Designing a minibinder against an anti-sigma factor antagonist

An arginine projects from one of the helices that form the binding site on this target, an anti-sigma factor antagonist from an Acidobacteriota bacterium. The starting binder, a helical protein of 94 residues, meets it with acidic side chains and covers the neighbouring helices and loops.

Target sequence: MALEIVEKNIESVTVLALSGRIVVGDDSSRLRNKTREVLDRGRTEMVMDFGRVGYIDSTGLGTILAVYTTARNLGANIKLACLSKKFREQLHVTGLEKVFEIFDQVEGAVKSYQTKT

Starting binder sequence: MIREILNIFAEAQDVAEEFLQRNPRAERRLSRRFERALDEVERAPIPPGTRVFYLLYRFLEIYYDLFEEASDESDRELRRELRRLLRRFRRLRR

Modelled complex:
Amino acid sequence: MALEIVEKNIESVTVLALSGRIVVGDDSSRLRNKTREVLDRGRTEMVMDFGRVGYIDSTGLGTILAVYTTARNLGANIKLACLSKKFREQLHVTGLEKVFEIFDQVEGAVKSYQTKT
Amino acid sequence: MIREILNIFAEAQDVAEEFLQRNPRAERRLSRRFERALDEVERAPIPPGTRVFYLLYRFLEIYYDLFEEASDESDRELRRELRRLLRRFRRLRR
Repeated sequence: MALEIVEKNIESVTVLALSGRIVVGDDSSRLRNKTREVLDRGRTEMVMDFGRVGYIDSTGLGTILAVYTTARNLGANIKLACLSKKFREQLHVTGLEKVFEIFDQVEGAVKSYQTKT
Repeated sequence: MIREILNIFAEAQDVAEEFLQRNPRAERRLSRRFERALDEVERAPIPPGTRVFYLLYRFLEIYYDLFEEASDESDRELRRELRRLLRRFRRLRR
């Protein structure tokens, strides 16, 4: 099942609800293009919701990492939420868990942008 | 170091995406090689902090090797760009 992306805005935070698969090709292009569209609109606080992602392989992992990096270079941030146990383990064993801010639920990720100091 | 490695990888991903749009047959070979590299990293007896560097280097090498194998004259610019990025990455290894 190909990647589908539904954009939701919660105040200043843009949530990208992902469903289907994240692999090289059209899926990768779709994710990159969507993220760039959000950034072009000046939205700098993003959450990717993986709750309905049924499959992601190593090429999809690479896409997530590249998209994250591009966002950070533009002064934005992307936080990850609702990762499956398998995907989270994959990030752990590759060392990539230290690159991302990971949340169990979208609400937690959104609140993390709204924390007063 | 990690920030610079991530930047090189992100640039390489942009080049690779354009190449793959023109060469979709390479997608399956890319996926297979990336999966093998991930398996290597998961089994390697190295610290997690070092695994990210090793993984990204392997991915970048795979991009370069695939471009060398699959591209033609019309992809010359993209190949040149990827070669430049690989050289930058290798300099970080020392």

Every structure and effect described here is computed, by comparing predicted interfaces, and none is measured. Each mutant is built on the working design, the best binder so far, and compared with it.

The first mutant combines A16L and E42G. Binder Ala16 has no steady target contact, while Glu42 lies against target Val93. Predicted engagement is reduced relative to the starting design. Leu16 grazes target Val24, binder Leu20 now rests on that valine, and Gly42 only brushes target Val93. These small shifts do not explain the loss.

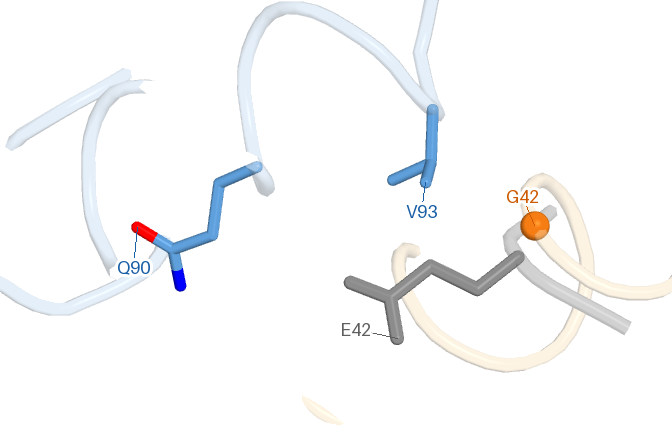
E42G near target Gln90 and Val93, with the old side chain gray, the new one orange and target residues blue. These views use one predicted model apiece and draw its polar contacts as dashes; the text counts only contacts that most of the models share.

E17A and L56M come next. Binder Glu17 forms a salt bridge with target Arg32 and a hydrogen bond with Ser28; binder Leu56 contacts target Leu65. As a result of the mutations, predicted affinity decreases. Met56 retains its partner, but Ala17 scarcely reaches the arginine, so the missing carboxylate is the likelier cause.

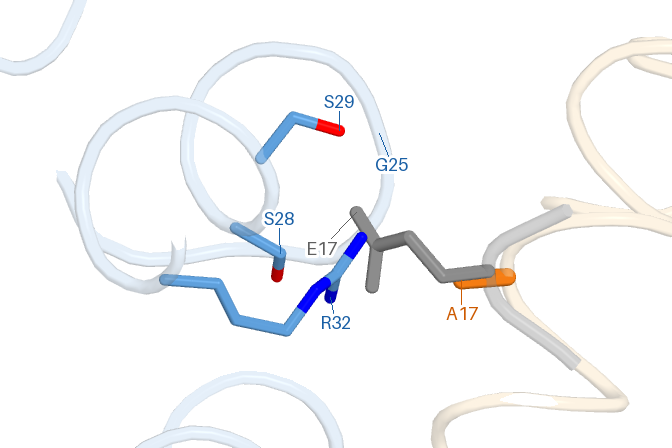
E17A beside target Ser28, Ser29 and Arg32.

A10I and F34Q replace an alanine nestled against target Ala66 and Thr69, and a phenylalanine on target Ser58 and Thr59. This variant is predicted to lose affinity. It docks differently, with Ile10 against target Lys98 and Gln34 hydrogen-bonded to target Asn73. A branched side chain may be too large for the alanine's original place.

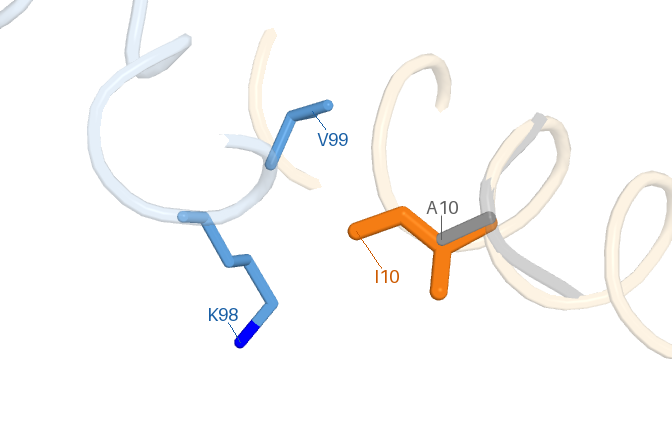
A10I near target Lys98 and Val99, with the old binder laid onto the new pose.

L38S and F59H alter a leucine touching target Gln90 and Thr94, and a phenylalanine that skims target Ser58. Modelled engagement is greatly reduced, and no reliable binding mode emerges. Serine may be too short to reach the leucine's partners, or histidine may disturb the binder's own packing.

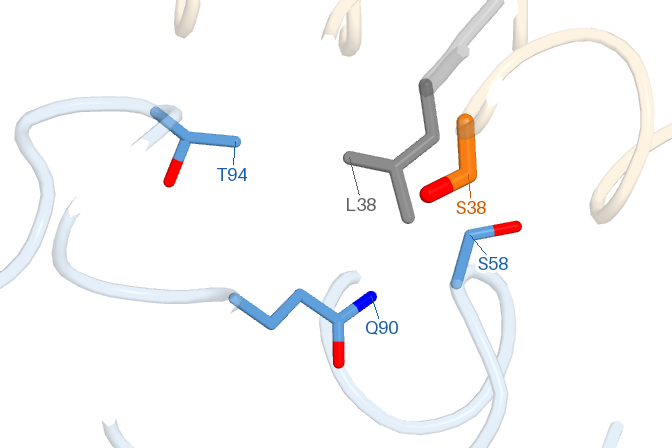
L38S with target Ser58, Gln90 and Thr94.

Another mutant carries S31A, E35D, L38Q and S74E. Binder Ser31 lightly touches target Val24 and Asp57 to Thr59, while Glu35 hydrogen-bonds to target Ser58 near the like-charged Asp57. Binder Leu38 lies on target Gln90 and Thr94, and Ser74 has no partner. With these mutations, predicted affinity increases, and this becomes the working design. Gln38 keeps the leucine's contacts and adds a hydrogen bond to target Gln90, a plausible though unisolated contribution. Asp35 still bonds to target Ser58, Ala31 remains a glancing contact, and Glu74 stays off the interface.

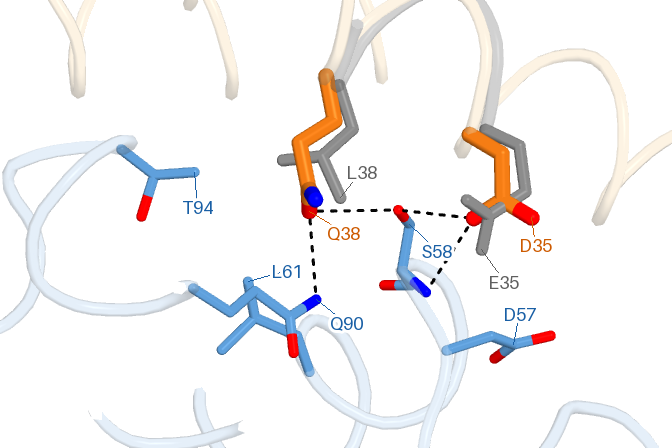
L38Q and E35D with target Asp57, Ser58, Gln90 and Thr94.

L20F, F34W, E42Q and L55K are tested together. Binder Leu20 grazes target Val24, Phe34 covers target Ser58 and Thr59, and Glu42 and Leu55 meet target Val93 and Thr94, respectively. The variant is predicted to lose much of its affinity and finds no dependable pose. Larger rings may crowd the interface, and lysine may bring a charge into nonpolar surroundings.

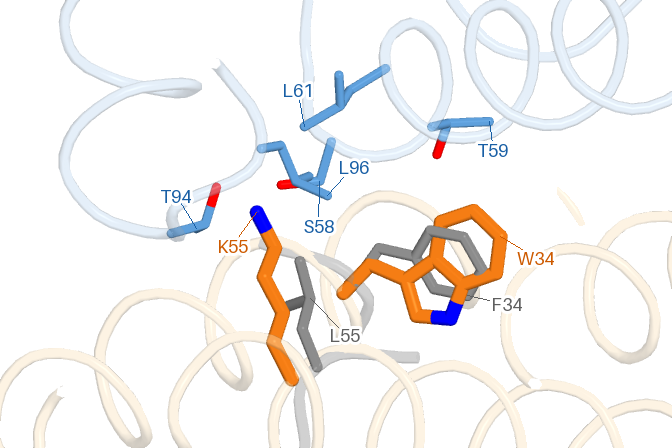
F34W and L55K with target Ser58, Thr59, Thr94 and Leu96.

The following mutant has L6D, E17Y, E27V and A31L. Binder Leu6 rests on target Leu65 and Thr69, Glu17 pairs with target Arg32, and Glu27 and Ala31 both border target Val24. Computed engagement falls far below that of the working design, leaving the pose uncertain. Placing aspartate against a leucine and removing the arginine's partner are both probably costly.

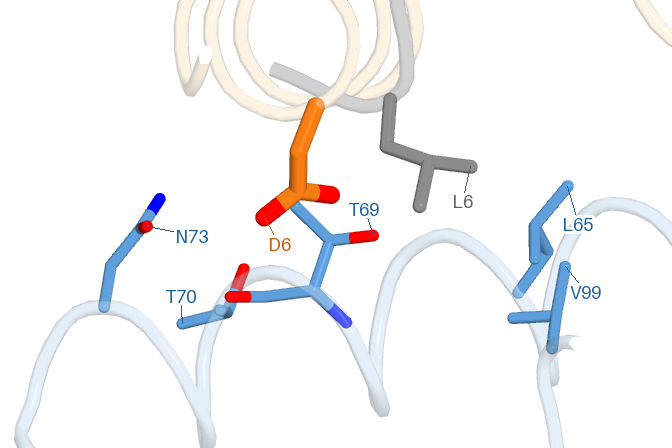
L6D near target Leu65 and Thr69, with the variant laid onto the earlier pose.

E42G returns, now with V52T. Binder Glu42 contacts target Val93; Val52 lies against target Leu96 and shares a main-chain hydrogen bond with Thr94. As a result, predicted affinity increases, and both mutations enter the working design. Gly42 again only brushes the valine. Thr52 preserves the old contacts and adds hydrogen bonds to the backbone of target Thr94 and Gly95. Threonine offers a hydroxyl in nearly the shape of valine, which probably suits this helix end, although V52T is not tested alone.

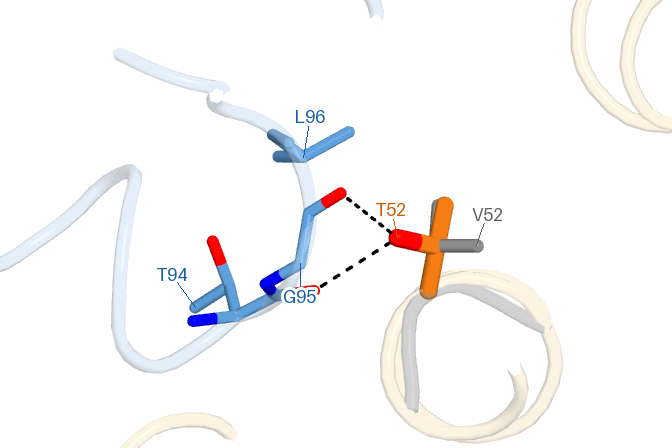
V52T beside target Thr94, Gly95 and Leu96.

N23E and L55F change a loop residue with no target contact and the leucine on target Thr94. The variant is expected to lose affinity sharply. Glu23 stays clear of the target, whereas Phe55 spreads onto target Leu61 and Leu96. Meanwhile binder Gln13 loses its bond to the target Gly62 backbone, and Gln38 its packing against target Gln90. The ring may gain contacts by displacing better ones.

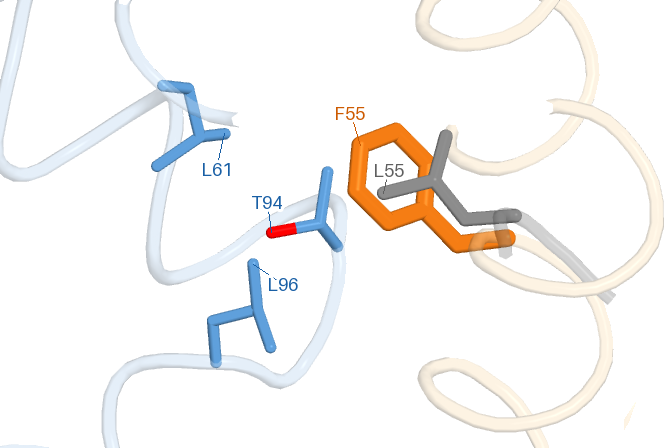
L55F among target Leu61, Thr94 and Leu96.

Q13E, E17D, A31W and A70E follow. Binder Gln13 hydrogen-bonds to target Gly62 and Thr63, and Glu17 to target Ser28 while pairing with Arg32. Binder Ala31 skims target Asp57 to Thr59, and Ala70 has no partner. Predicted engagement is greatly reduced. Glu13 pairs with the arginine but gives up the glutamine's hydrogen bonds, while the shorter Asp17 bonds only to target Ser29. Trp31 meets target Asp57, binder Leu30 leaves target Val24, and Glu70 makes no contact. Relocating the salt bridge apparently cannot offset these disturbances.

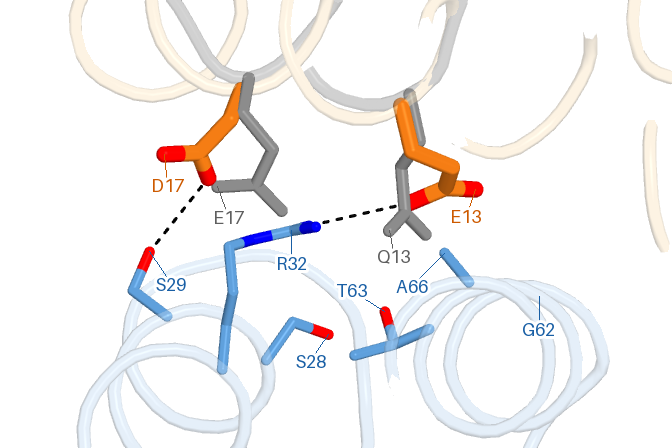
Q13E and E17D with target Ser29, Arg32, Gly62 and Thr63.

R25S and F34G remove an arginine with no steady target contact and the ring on target Ser58 and Thr59. With these mutations, predicted affinity holds, and the working design is retained. Ser25 remains uninvolved and Gly34 hardly touches target Ser58, but binder Phe59 now packs there and Glu17 bonds to target Thr63. Such adjustments may compensate for the missing ring.

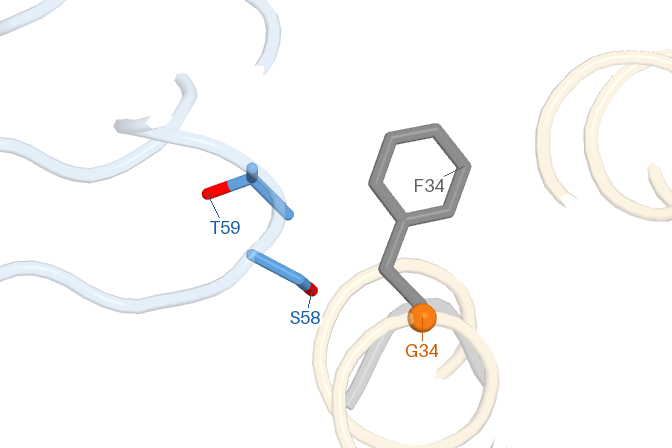
F34G opposite target Ser58 and Thr59.

F9W, E27P, D35E and L55I affect binder residues that contact target Gly62 and Leu65, Val24, Ser58, and Thr94, respectively. The variant is predicted to lose considerable affinity. Each replacement keeps those partners, and Trp9 also reaches target Ala66 and bonds to the Gly62 backbone, which binder Gln13 releases. The contacts explain little; strain from proline in a helix, or from tryptophan's bulk, is possible.

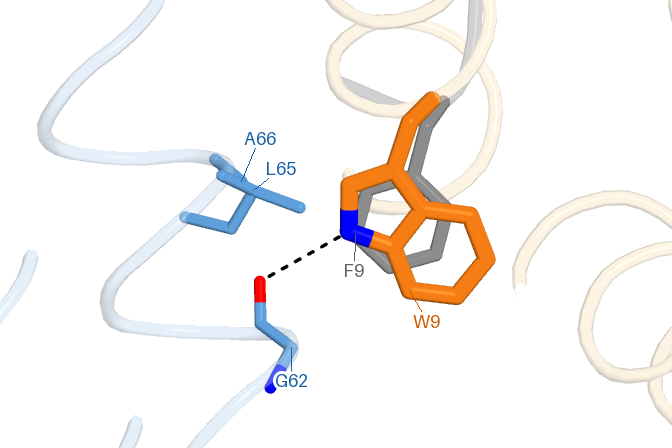
F9W over target Gly62, Leu65 and Ala66.

I2L and A16L involve binder positions without steady target contacts. Modelled engagement is reduced. Leu2 grazes target Val99 and Leu16 finds no partner, while binder Gln13 separates from the target Gly62 backbone and Leu56 from target Leu65. The effect may be indirect, through altered packing of the binder's helices.

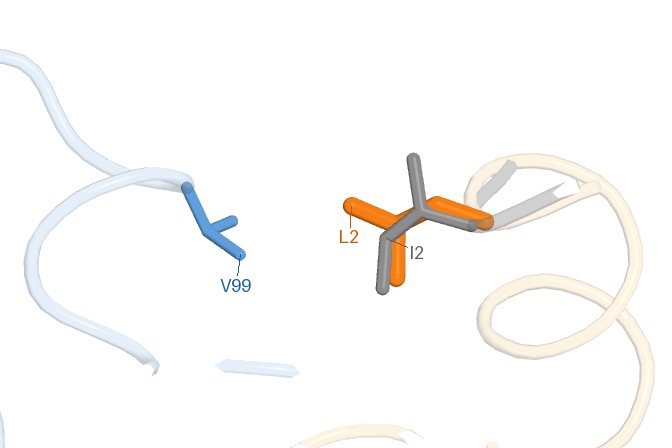
I2L near target Val99.

A16L is next paired with E27R, which replaces a glutamate lying on target Val24. As a result, predicted affinity decreases steeply. Arg27 still touches the valine, Leu16 remains off the interface, and binder Gln13 again loses its backbone partner. Every mutant containing A16L fares worse, which casts suspicion on it, though the contacts do not account for so large a drop.

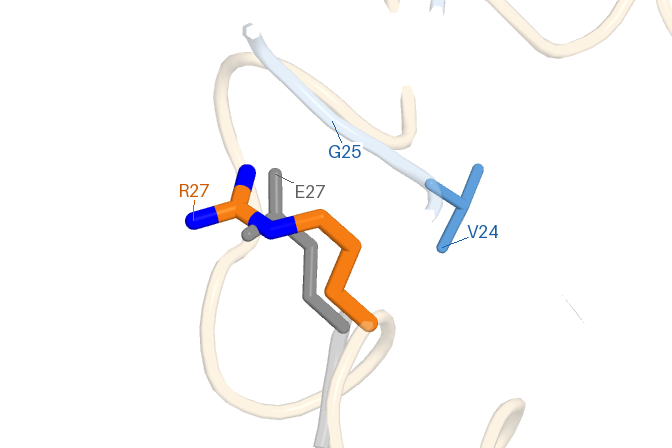
E27R beside target Val24 and Gly25.

Another combination is L6N, D14E, E27R and T52D. Binder Leu6 contacts target Leu65 and Thr69, Asp14 pairs with target Arg32, Glu27 touches target Val24, and Thr52 engages target Thr94 to Leu96. This variant is expected to lose much of its affinity, and its placement is unresolved. Asparagine would weaken a hydrophobic contact, and aspartate cannot donate a hydrogen bond as threonine's hydroxyl does.

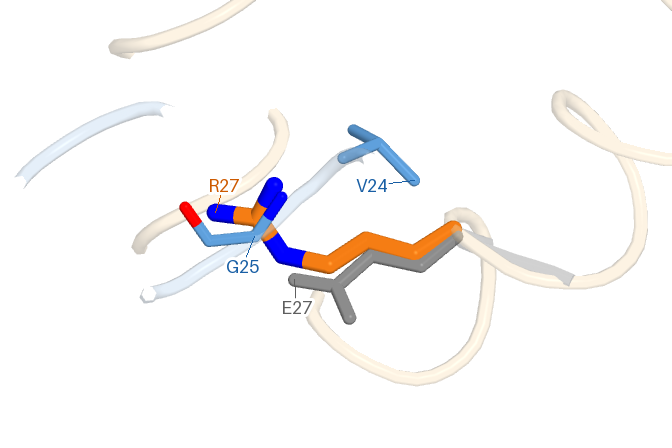
E27R near target Val24 and Gly25, with the variant laid onto the earlier pose.

E17P, Q38V, T52R and L55R replace the glutamate at target Arg32, the glutamine at target Gln90, and the threonine and leucine around target Thr94. Predicted engagement is greatly reduced, with no trustworthy pose. Proline probably distorts the first helix, valine cannot supply glutamine's hydrogen bond, and the arginines may crowd the site.

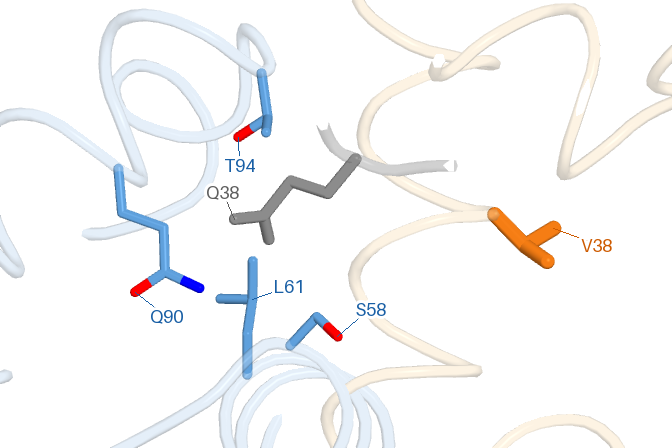
Q38V near target Ser58, Gln90 and Thr94, with the variant laid onto the earlier pose.

G42W and T52N change the glycine near target Val93 and the threonine bonded to target Thr94 and Gly95. With these mutations, predicted affinity decreases greatly. Trp42 presses on the valine, and Asn52 keeps the main-chain bond and a bond to Gly95 but lacks threonine's extra bond to Thr94. Across the interface, binder Leu6, Ala10 and Gln13 lose contacts with target Leu65, Ala66 and Gly62, suggesting that the binder has tilted.

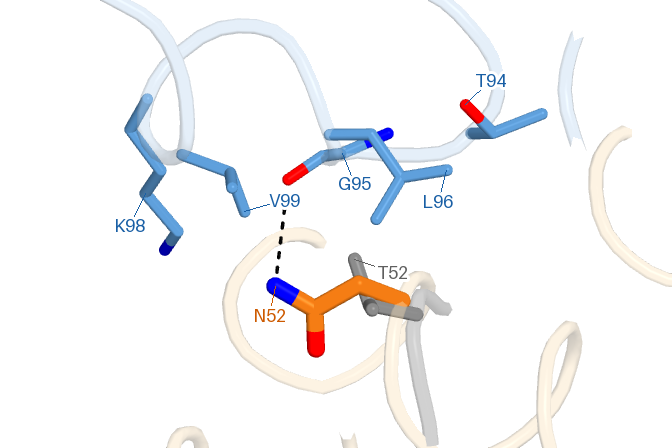
T52N beside target Thr94, Gly95 and Leu96.

The best design overall carries S31A, E35D, L38Q, E42G, V52T and S74E. It has a confidently modelled interface and higher predicted affinity than the starting binder.

Final binder sequence: MIREILNIFAEAQDVAEEFLQRNPRAERRLARRFDRAQDEVGRAPIPPGTRTFYLLYRFLEIYYDLFEEASDEEDRELRRELRRLLRRFRRLRR

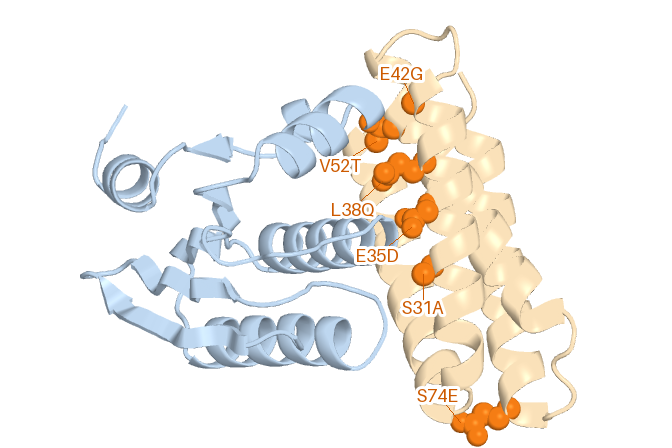
The final complex, with the target pale blue, the binder pale orange and side chains that differ from the start as orange spheres.

Since the mutations come in groups, individual preferences remain inferences. Along the binder's first helix, the predictions favor hydrophobic Leu6 and Phe9 against target Leu65, small Ala10 against target Ala66 and Thr69, and Gln13 bonding to target Gly62 and Thr63. Acidic Asp14 and the longer Glu17 complement target Arg32.

On the other helices, they favor Asp35 at target Ser58, a long polar Gln38 at target Gln90, Leu55 on target Thr94, and Thr52, which combines packing on target Leu96 with hydrogen bonds to the adjacent backbone. Binder positions 34 and 42 can tolerate glycine. The predictions argue against added bulk at binder positions 10, 16 and 42, tryptophan at 9, 31 or 34, polar residues at 6, charges at 52 or 55, and proline within the helices. Above all, they favor side chains that add a hydrogen bond while preserving the existing fit.